# An antibody Fv against a Variovorax DUF3297 family protein

Target, a DUF3297 family protein from Variovorax sp.: MTDAIERPPLPDHLSIDARSPHHVAAVFEHDIGIRFNGKDRTDVEEYCISEGWIKVPAGRALDRKGKPLLIKLKGRVEVFYR

Starting Fv, numbered sequentially along each chain: VH: QVQLVESGPEMRKPGESLKISCKTSGYTFTDSWIAWVRQLPGKGLQWMGIILPGNGDTRYHPSVQGHVTMSTDSSLTTAYLQWSSLKASDTGIYYCARENFNPGEGPRLDSWGQGTLVTVSS VL: DIQLTQSPDSLAVSLGERATINCKSSQSLNWPNSLMNDLAWYQHKSGQPPKLLFFWISNRASGVSDRFSGSGSGTDFTLTIDNLQAEDVALYYCQHSGFTSINFGQGTKLEIK

Computed backbone of the complex, before any changes:
């Protein structure tokens, strides 16, 4: 199975924002799943497994800079390649 | 309990104006977007646009941009959909729906009005 | 802007059997391709408003029978109805909710064979 798994380990902390120090471009070459408190989510912008949180958009809300407002939700984070 | 109650059926001729309403209750009116979704005869559901009460941020589907106006009245917790000049092709059923955002469940249209039948004919 | 194409346009399935409805998006909904990307399913029975079935592809809405399931990833999504019942006769829609817009598939009519 090693040849079928040319996928880097999923990090403890990962952001989709390419400007973030937690962005790891290599993992995004693969299809990634995220569960939060046992439920699949497709709206995650950033996660941290060890600290137990995800950041997600607060619907269509904007912050003071006119960018999507993100909120942090505390809970159990599971990540995996699909 | 969240409720959206729409105004009753309307009969109009082409070129006439019309304003239909969607009275909401059971939640804070300014916390959620209101979507308008229509079903024309023989067609599926079509999203027309959404509006955020309070600040009035409004997004229209291109096919209705310039033809309809969405608005709200926060003192009445009511959303409106309005035409200045109806066309026969506007005949259909018009739903309002609240876009619920719950951090655990995300944005979705989980509460709907009963629909307003609009008939436009000579 | 995300377009959704459902297949088939209509289907007839015998009571107690499995119905399968497919939805294809014009762009991948995989992370990290979109800020929001909520793929949902709705049931629309004649004379009633639409009813939410699933959000985030596979998460069942409150009050929805466990005979229903949602699945998929990328561009391909599926609504499955096991042990089909008479009350399941309806139009079914997939729906994408993005940051700026909402889009429905064209719908699939489900009938009893």
């Amino acid at each position: 199975m090693t040849d079928a798994i040319e996928r880097p380990p999923l990090p403890d902390h990962l952001s989709i924002d390419a400007r973030s120090p937690h962005h790891v471009a290599a993992v995004f070459e693969h299809d990634i799943g995220i569960r939060f408190n046992g439920k699949d989510r497709t709206d995650v912008e950033e996660y941290c497994i060890s600290e137990g949180w995800i950041k997600v958009p607060a619907g269509r809300a904007l912050d003071r800079k006119g960018k999507p407002l993100l909120i942090k939700l505390k809970g159990r984070v599971e990540v995996f390649y699909r | 309990q969240v409720q959206l109650v729409e105004s009753g059926p309307e009969m109009r001729k082409p070129g006439e104006s019309l304003k239909i309403s969607c009275k909401t209750s059971g939640y804070t009116f300014t916390d959620s977007w209101i979507a308008w979704v229509r079903q024309l005869p023989g067609k599926g559901l079509q999203w027309m646009g959404i509006i955020l009460p309070g600040n009035g941020d409004t997004r229209y589907h291109p096919s209705v941009q310039g033809h309809v106006t969405m608005s709200t009245d926060s003192s009445l917790t009511t959303a409106y959909l309005q035409w200045s000049s109806l066309k026969a092709s506007d005949t259909g059923i018009y739903y309002c729906a609240r876009e619920n955002f719950n951090p655990g469940e995300g944005p979705r249209l989980d509460s709907w009005g009963q629909g307003t039948l609009v008939t436009v004919s000579s | 802007d995300i377009q959704l194409t459902q297949s088939p346009d209509s289907l007839a399935v015998s009571l107690g059997e499995r119905a399968t409805i497919n939805c294809k998006s014009s762009q991948s909904l995989n992370w990290p391709n979109s800020l929001m990307n909520d793929l949902a399913w709705y049931q629309h029975k004649s004379g009633q408003p639409p009813k939410l079935l699933f959000f985030w592809i596979s998460n069942r809405a409150s009050g929805v029978s466990d005979r229903f399931s949602g699945s998929g990833s990328g561009t391909d999504f599926t609504l499955t109805i096991d042990n089909l019942q008479a009350e399941d006769v309806a139009l079914y829609y997939c729906q994408h909710s993005g940051f700026t817009s909402i889009n429905f598939g064209q719908g699939t009519k489900l009938e009893i064979k």

All structures and binding effects here are computed, not measured.

## CDR-L1 and the hydrophobic patch

Trial 1 substitutes W to M at VL position 31. The tryptophan lies against target L14, I16, F28, I32, I34, V44 and Y47 and hydrogen-bonds to the V44 backbone. The variant is predicted to bind better and becomes the parent sequence. Methionine keeps only I16, F28, I32 and I34, while VL M36 gains target G59. A flexible hydrophobic chain may settle into this patch more easily than a bulky ring.

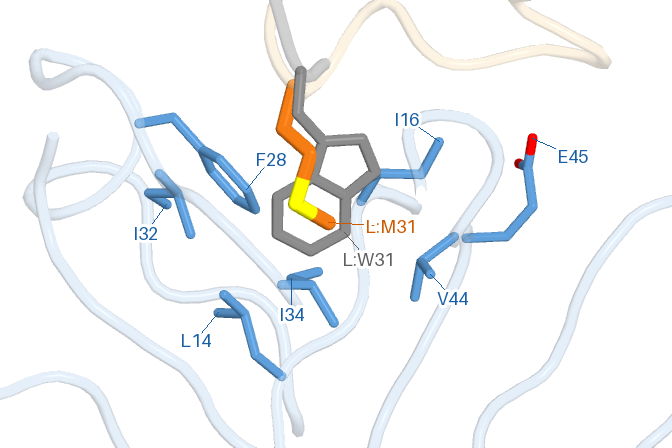
VL W31M near target I16, F28, I32 and I34, with the old side chain gray, the new one orange and target residues blue. Each close-up shows one of several predicted models, with close polar atoms joined by dashes; the discussion ignores those that don't recur across predictions.

Trial 2 substitutes P to L at VL position 32, where proline rests on target F28. Computed binding is far weaker than the parent's. Leucine still meets F28, and VL S28 gains a hydrogen bond to target D31, so contacts do not explain the loss. Proline's rigidity may shape the loop.

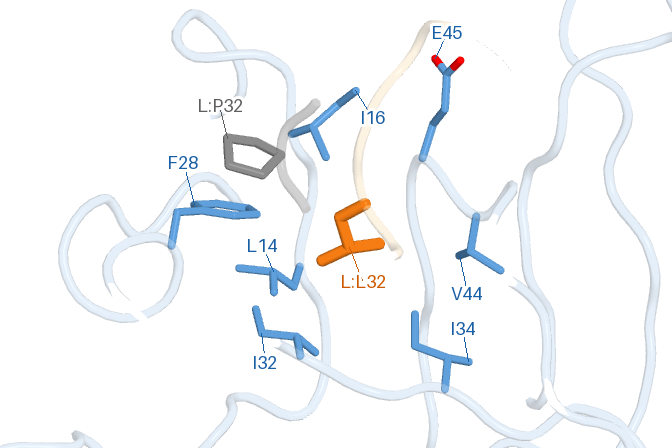
VL P32L near target I16 and F28, with the old binder laid onto the new pose.

Trial 3 substitutes N to H at VL position 30 and G to S at VL position 98. The asparagine hydrogen-bonds to target D31, and the glycine backbone to target R60. The pair appears inconsequential for predicted binding and is not kept. Histidine touches D31 without the hydrogen bond, and serine preserves the R60 bond, which needs no particular side chain.

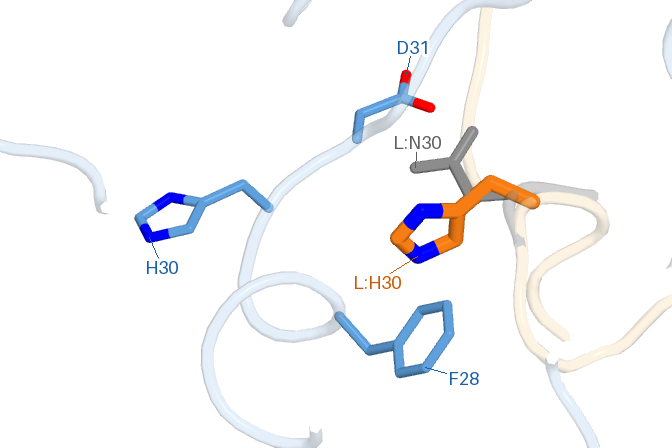
VL N30H beside target F28, H30 and D31.

## The loops around target K39 to D43

Trial 4 substitutes G to E at VH position 104 and S to W at VL position 97. The glycine backbone hydrogen-bonds to target K39, and the serine grazes target R60. The modelled grip is tighter than before, and both substitutions enter the parent sequence. Glutamate only brushes K39 and R41, tryptophan only brushes R60, and VL W56 gains target T42. An acid near two basic residues may help, but neither substitution can be credited alone.

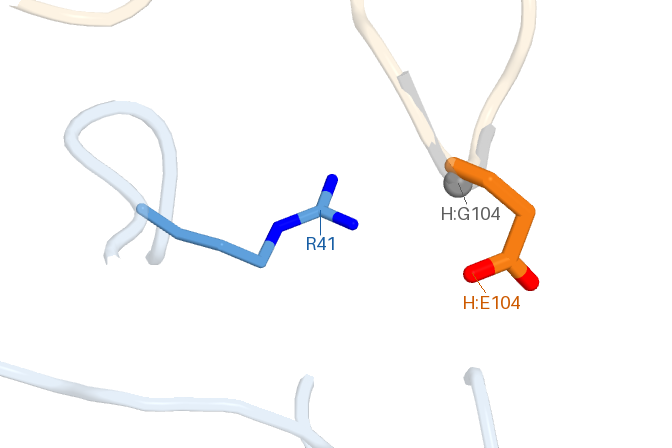
VH G104E beside target R41.

Trial 5 substitutes L to I at VL position 35 and D to E at VL position 38. The leucine contacts target I16, V44 and E45, and the aspartate skims T42. The variant shows essentially unchanged predicted binding, so the parent stays. Isoleucine retains only a faint contact with E45, and glutamate approaches the like-charged target D43. The conservative pair seems tolerated despite these less favorable contacts.

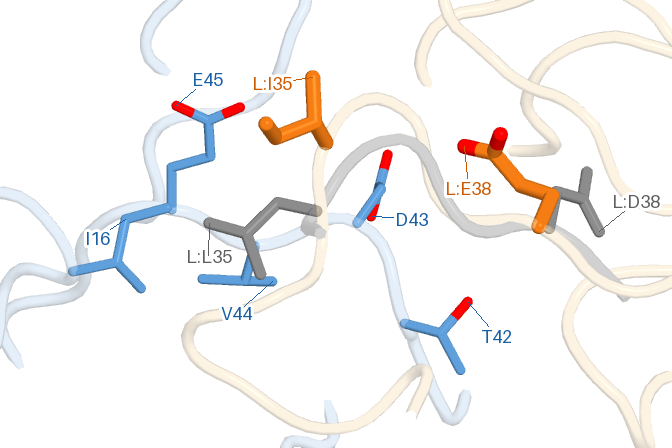
VL L35I and D38E near target I16, T42, D43, V44 and E45.

Trial 6 substitutes P to Y at VL position 32 and W to Y at VL position 56. The proline touches target I16 and F28, while the tryptophan spans K39, R41, T42 and D43. This variant is predicted to bind far worse. VL Y32 loses I16, and VL Y56 loses K39 but hydrogen-bonds to D43. Losing the proline could be enough, as trial 2 suggests, though the smaller ring at 56 may contribute.

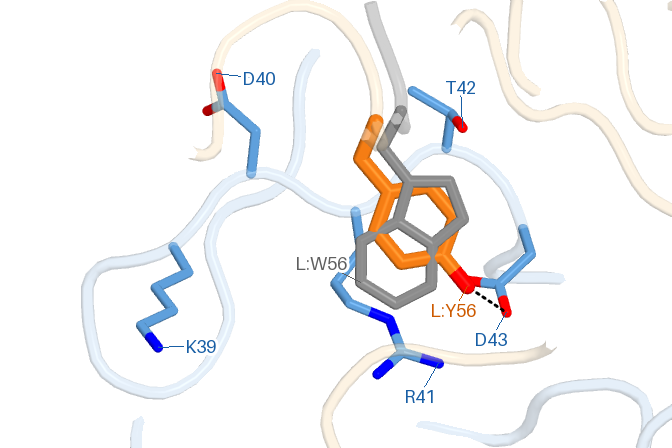
VL W56Y against target K39 to D43.

## CDR-H3, CDR-L3 and target R60

Trial 7 substitutes P to Q at VH position 103 and F to E at VL position 99. The proline sits against target I71 and L73, with a backbone hydrogen bond to R41. The phenylalanine covers target R60, L62 and P68, with a backbone hydrogen bond to R60. Modelled binding is far weaker than the parent's. No reliable pose emerges, so new contacts cannot be assigned. Both substitutions put polar groups where nonpolar ones met the target, and either could be responsible.

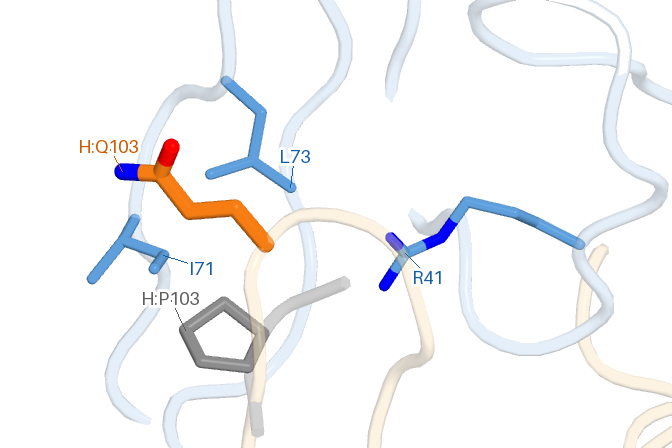
VH P103Q near target R41, I71 and L73.

Trial 8 substitutes I to L at VH position 50 and F to V at VL position 99. Both original residues contact target R60, and the phenylalanine also reaches L62 and P68. The pair appears neutral for predicted binding and is not carried forward. Leucine still meets R60. Valine gives up the ring's packing but keeps the backbone bond, and VL S101 adds another to R60. These backbone bonds may matter more than the ring.

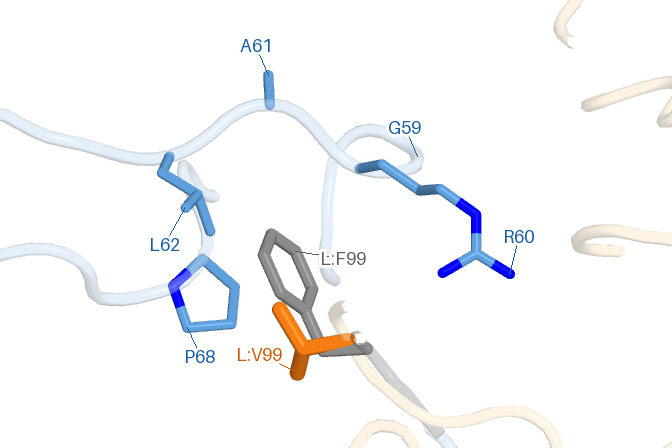
VL F99V near target R60, L62 and P68.

Trial 9 substitutes F to K at VH position 101, where the ring lies over target A58 and G59. The predicted grip is about as tight as before, and the parent stays. Lysine finds no lasting contact, while VL W97 now leans on target R60. The ring seems dispensable, or its loss is offset.

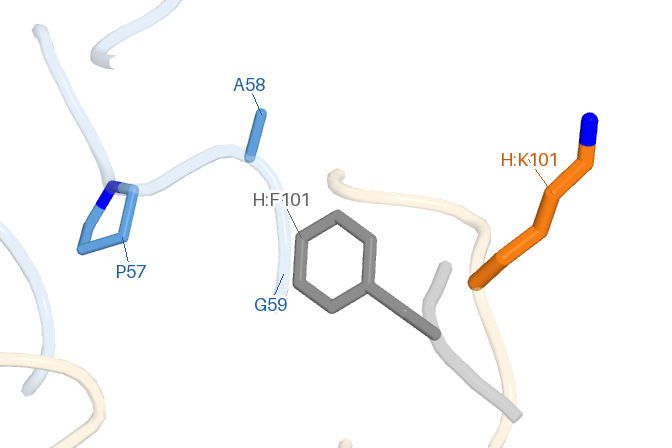
VH F101K beside target P57, A58 and G59.

## CDR-L1, CDR-L2 and their neighbors

Trial 10 substitutes N to D at VL position 30 and M to W at VL position 31. The asparagine touches target D31, and the methionine touches F28, I32 and I34. The variant shows reduced predicted binding. Tryptophan recovers its broad contacts, while aspartate forms a salt bridge with target R82 but sits close to the acidic D31. Both the returning bulk, disfavored in trial 1, and charge repulsion are plausible costs.

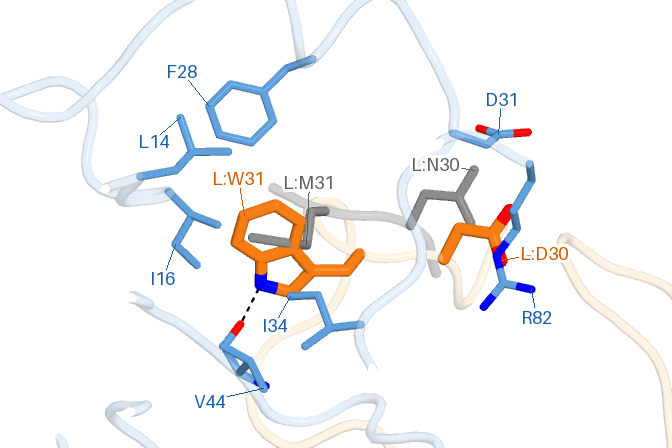
VL M31W and N30D near target F28, D31, I34 and R82.

Trial 11 substitutes I to V at VL position 57 and S to G at VL position 58. The isoleucine contacts target T42, and the serine grazes D40. This variant is predicted to bind better and becomes the parent sequence. Valine only skims T42, glycine has no steady contact, and the VH E104 backbone gains a hydrogen bond to target K39. Trimming CDR-L2 may let neighboring loops seat better, though the two substitutions' effects are not separated.

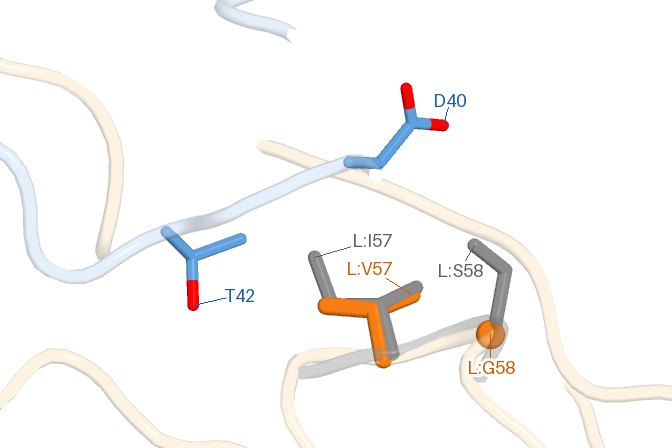
VL I57V and S58G beside target D40 and T42.

Trial 12 substitutes N to D at VL position 30 alone, where asparagine now lightly touches target D31. Computed binding is weaker than the parent's. Aspartate lies near D31, this time without a salt bridge to R82, so repulsion between the acids is a likely cost.

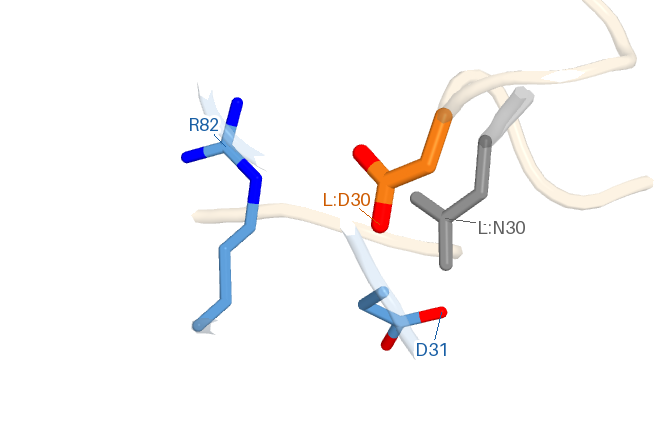
VL N30D near target D31 and R82.

Trial 13 substitutes N to Q at VL position 30, replacing the same light contact with target D31. The substitution appears strongly detrimental to predicted binding. The complex has no dependable pose to explain why. Glutamine is neutral and histidine was tolerated in trial 3, so neither charge nor size alone accounts for this position.

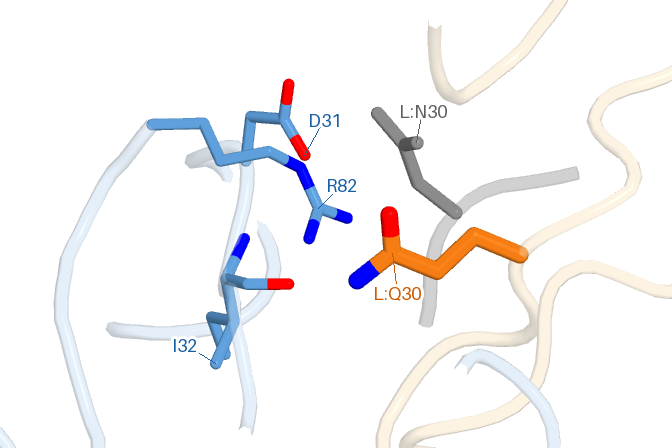
VL N30Q near target D31, I32 and R82, with the variant laid onto the earlier design's pose.

Trial 14 substitutes P to A at VH position 103 and L to A at VL position 35. The proline contacts target R41, I71 and L73, and the leucine now rests on P68. The modelled grip is far looser than before, and the binder's placement becomes uncertain. Both alanines remove hydrophobic surface, and one may relax CDR-H3. The shared loss with trial 7 points toward the proline without isolating it.

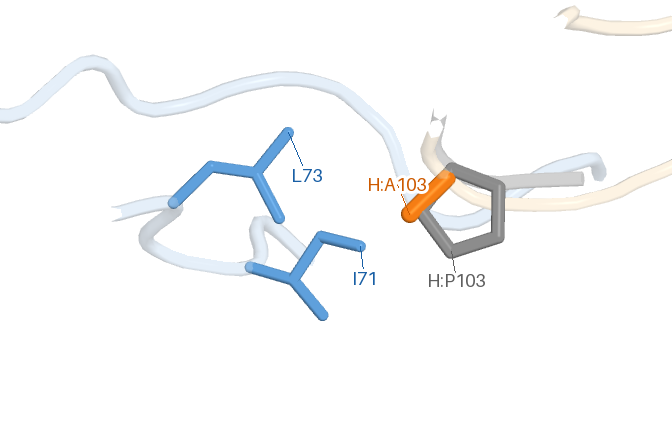
VH P103A near target I71 and L73, with the variant laid onto the earlier design's pose.

Trial 15 substitutes M to Q at VL position 36, where methionine touches target G59. The variant shows about the same predicted binding and is not kept. Glutamine meets target P57 instead, while VL W97 picks up G59 and R60. This site seems to accept a polar chain of similar length.

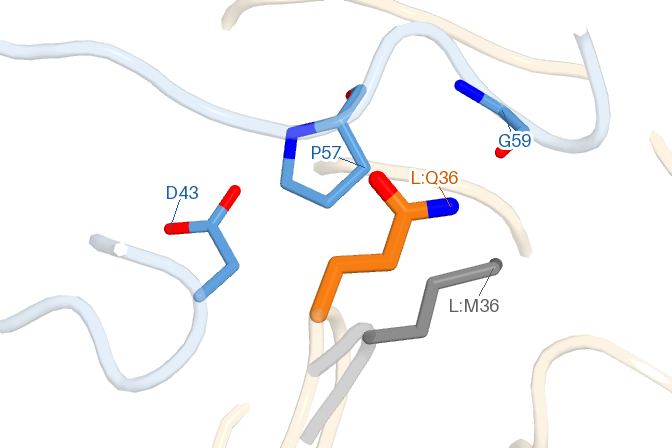
VL M36Q near target D43, P57 and G59.

Trial 16 substitutes W to Y at VL position 56 and N to H at VL position 59. The tryptophan spans target K39, R41, T42 and D43, while the asparagine touches K39 and hydrogen-bonds to the D40 backbone. This variant is predicted to bind far worse. Histidine preserves asparagine's contacts. Tyrosine hydrogen-bonds to R41 and D43 but loses K39 and T42, and VH E104 switches its backbone bond from K39 to R41. Tryptophan's broader face may matter more than added hydrogen bonds, although tyrosine is never tested alone.

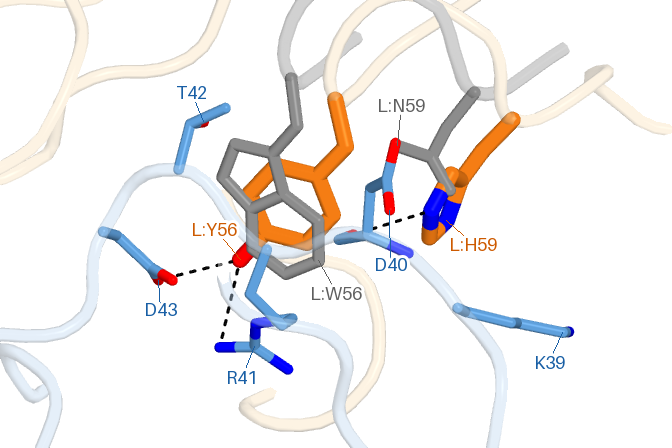
VL W56Y and N59H against target K39 to D43.

## The whole interface

The best design comes from trial 11 and is predicted to bind far better than the start, with a confidently modelled interface. It carries VH G104E and VL W31M, I57V, S58G and S97W.

Its sequence: VH: QVQLVESGPEMRKPGESLKISCKTSGYTFTDSWIAWVRQLPGKGLQWMGIILPGNGDTRYHPSVQGHVTMSTDSSLTTAYLQWSSLKASDTGIYYCARENFNPEEGPRLDSWGQGTLVTVSS VL: DIQLTQSPDSLAVSLGERATINCKSSQSLNMPNSLMNDLAWYQHKSGQPPKLLFFWVGNRASGVSDRFSGSGSGTDFTLTIDNLQAEDVALYYCQHWGFTSINFGQGTKLEIK

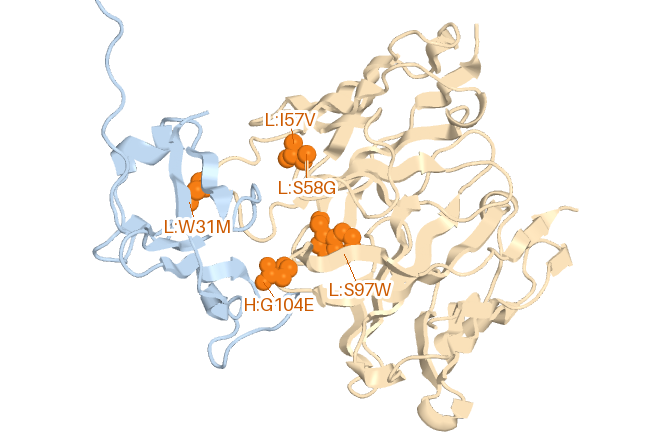
The final complex, with the target pale blue, the binder pale orange and side chains that differ from the start as orange spheres.

Against target I16, F28, I32 and I34, the predictions favor flexible methionine at VL 31 beside proline at VL 32. Along target K39 to D43, they favor tryptophan at VL 56 and, as pairs, small residues at VL 57 and 58 and VH E104 with VL W97. Proline at VH 103 appears suited to target I71 and L73, though the evidence for it and for VL W56 comes from paired substitutions.

Target R60 is held in the model by a salt bridge from VH E99, packing from VH W33, and backbone bonds from VL 98 and 99. VH 101 and VL 36 are more forgiving. The predictions favor keeping asparagine at VL 30 and avoiding aspartate or glutamine there, retaining both prolines, and not trading broad aromatic contact for extra hydrogen bonds.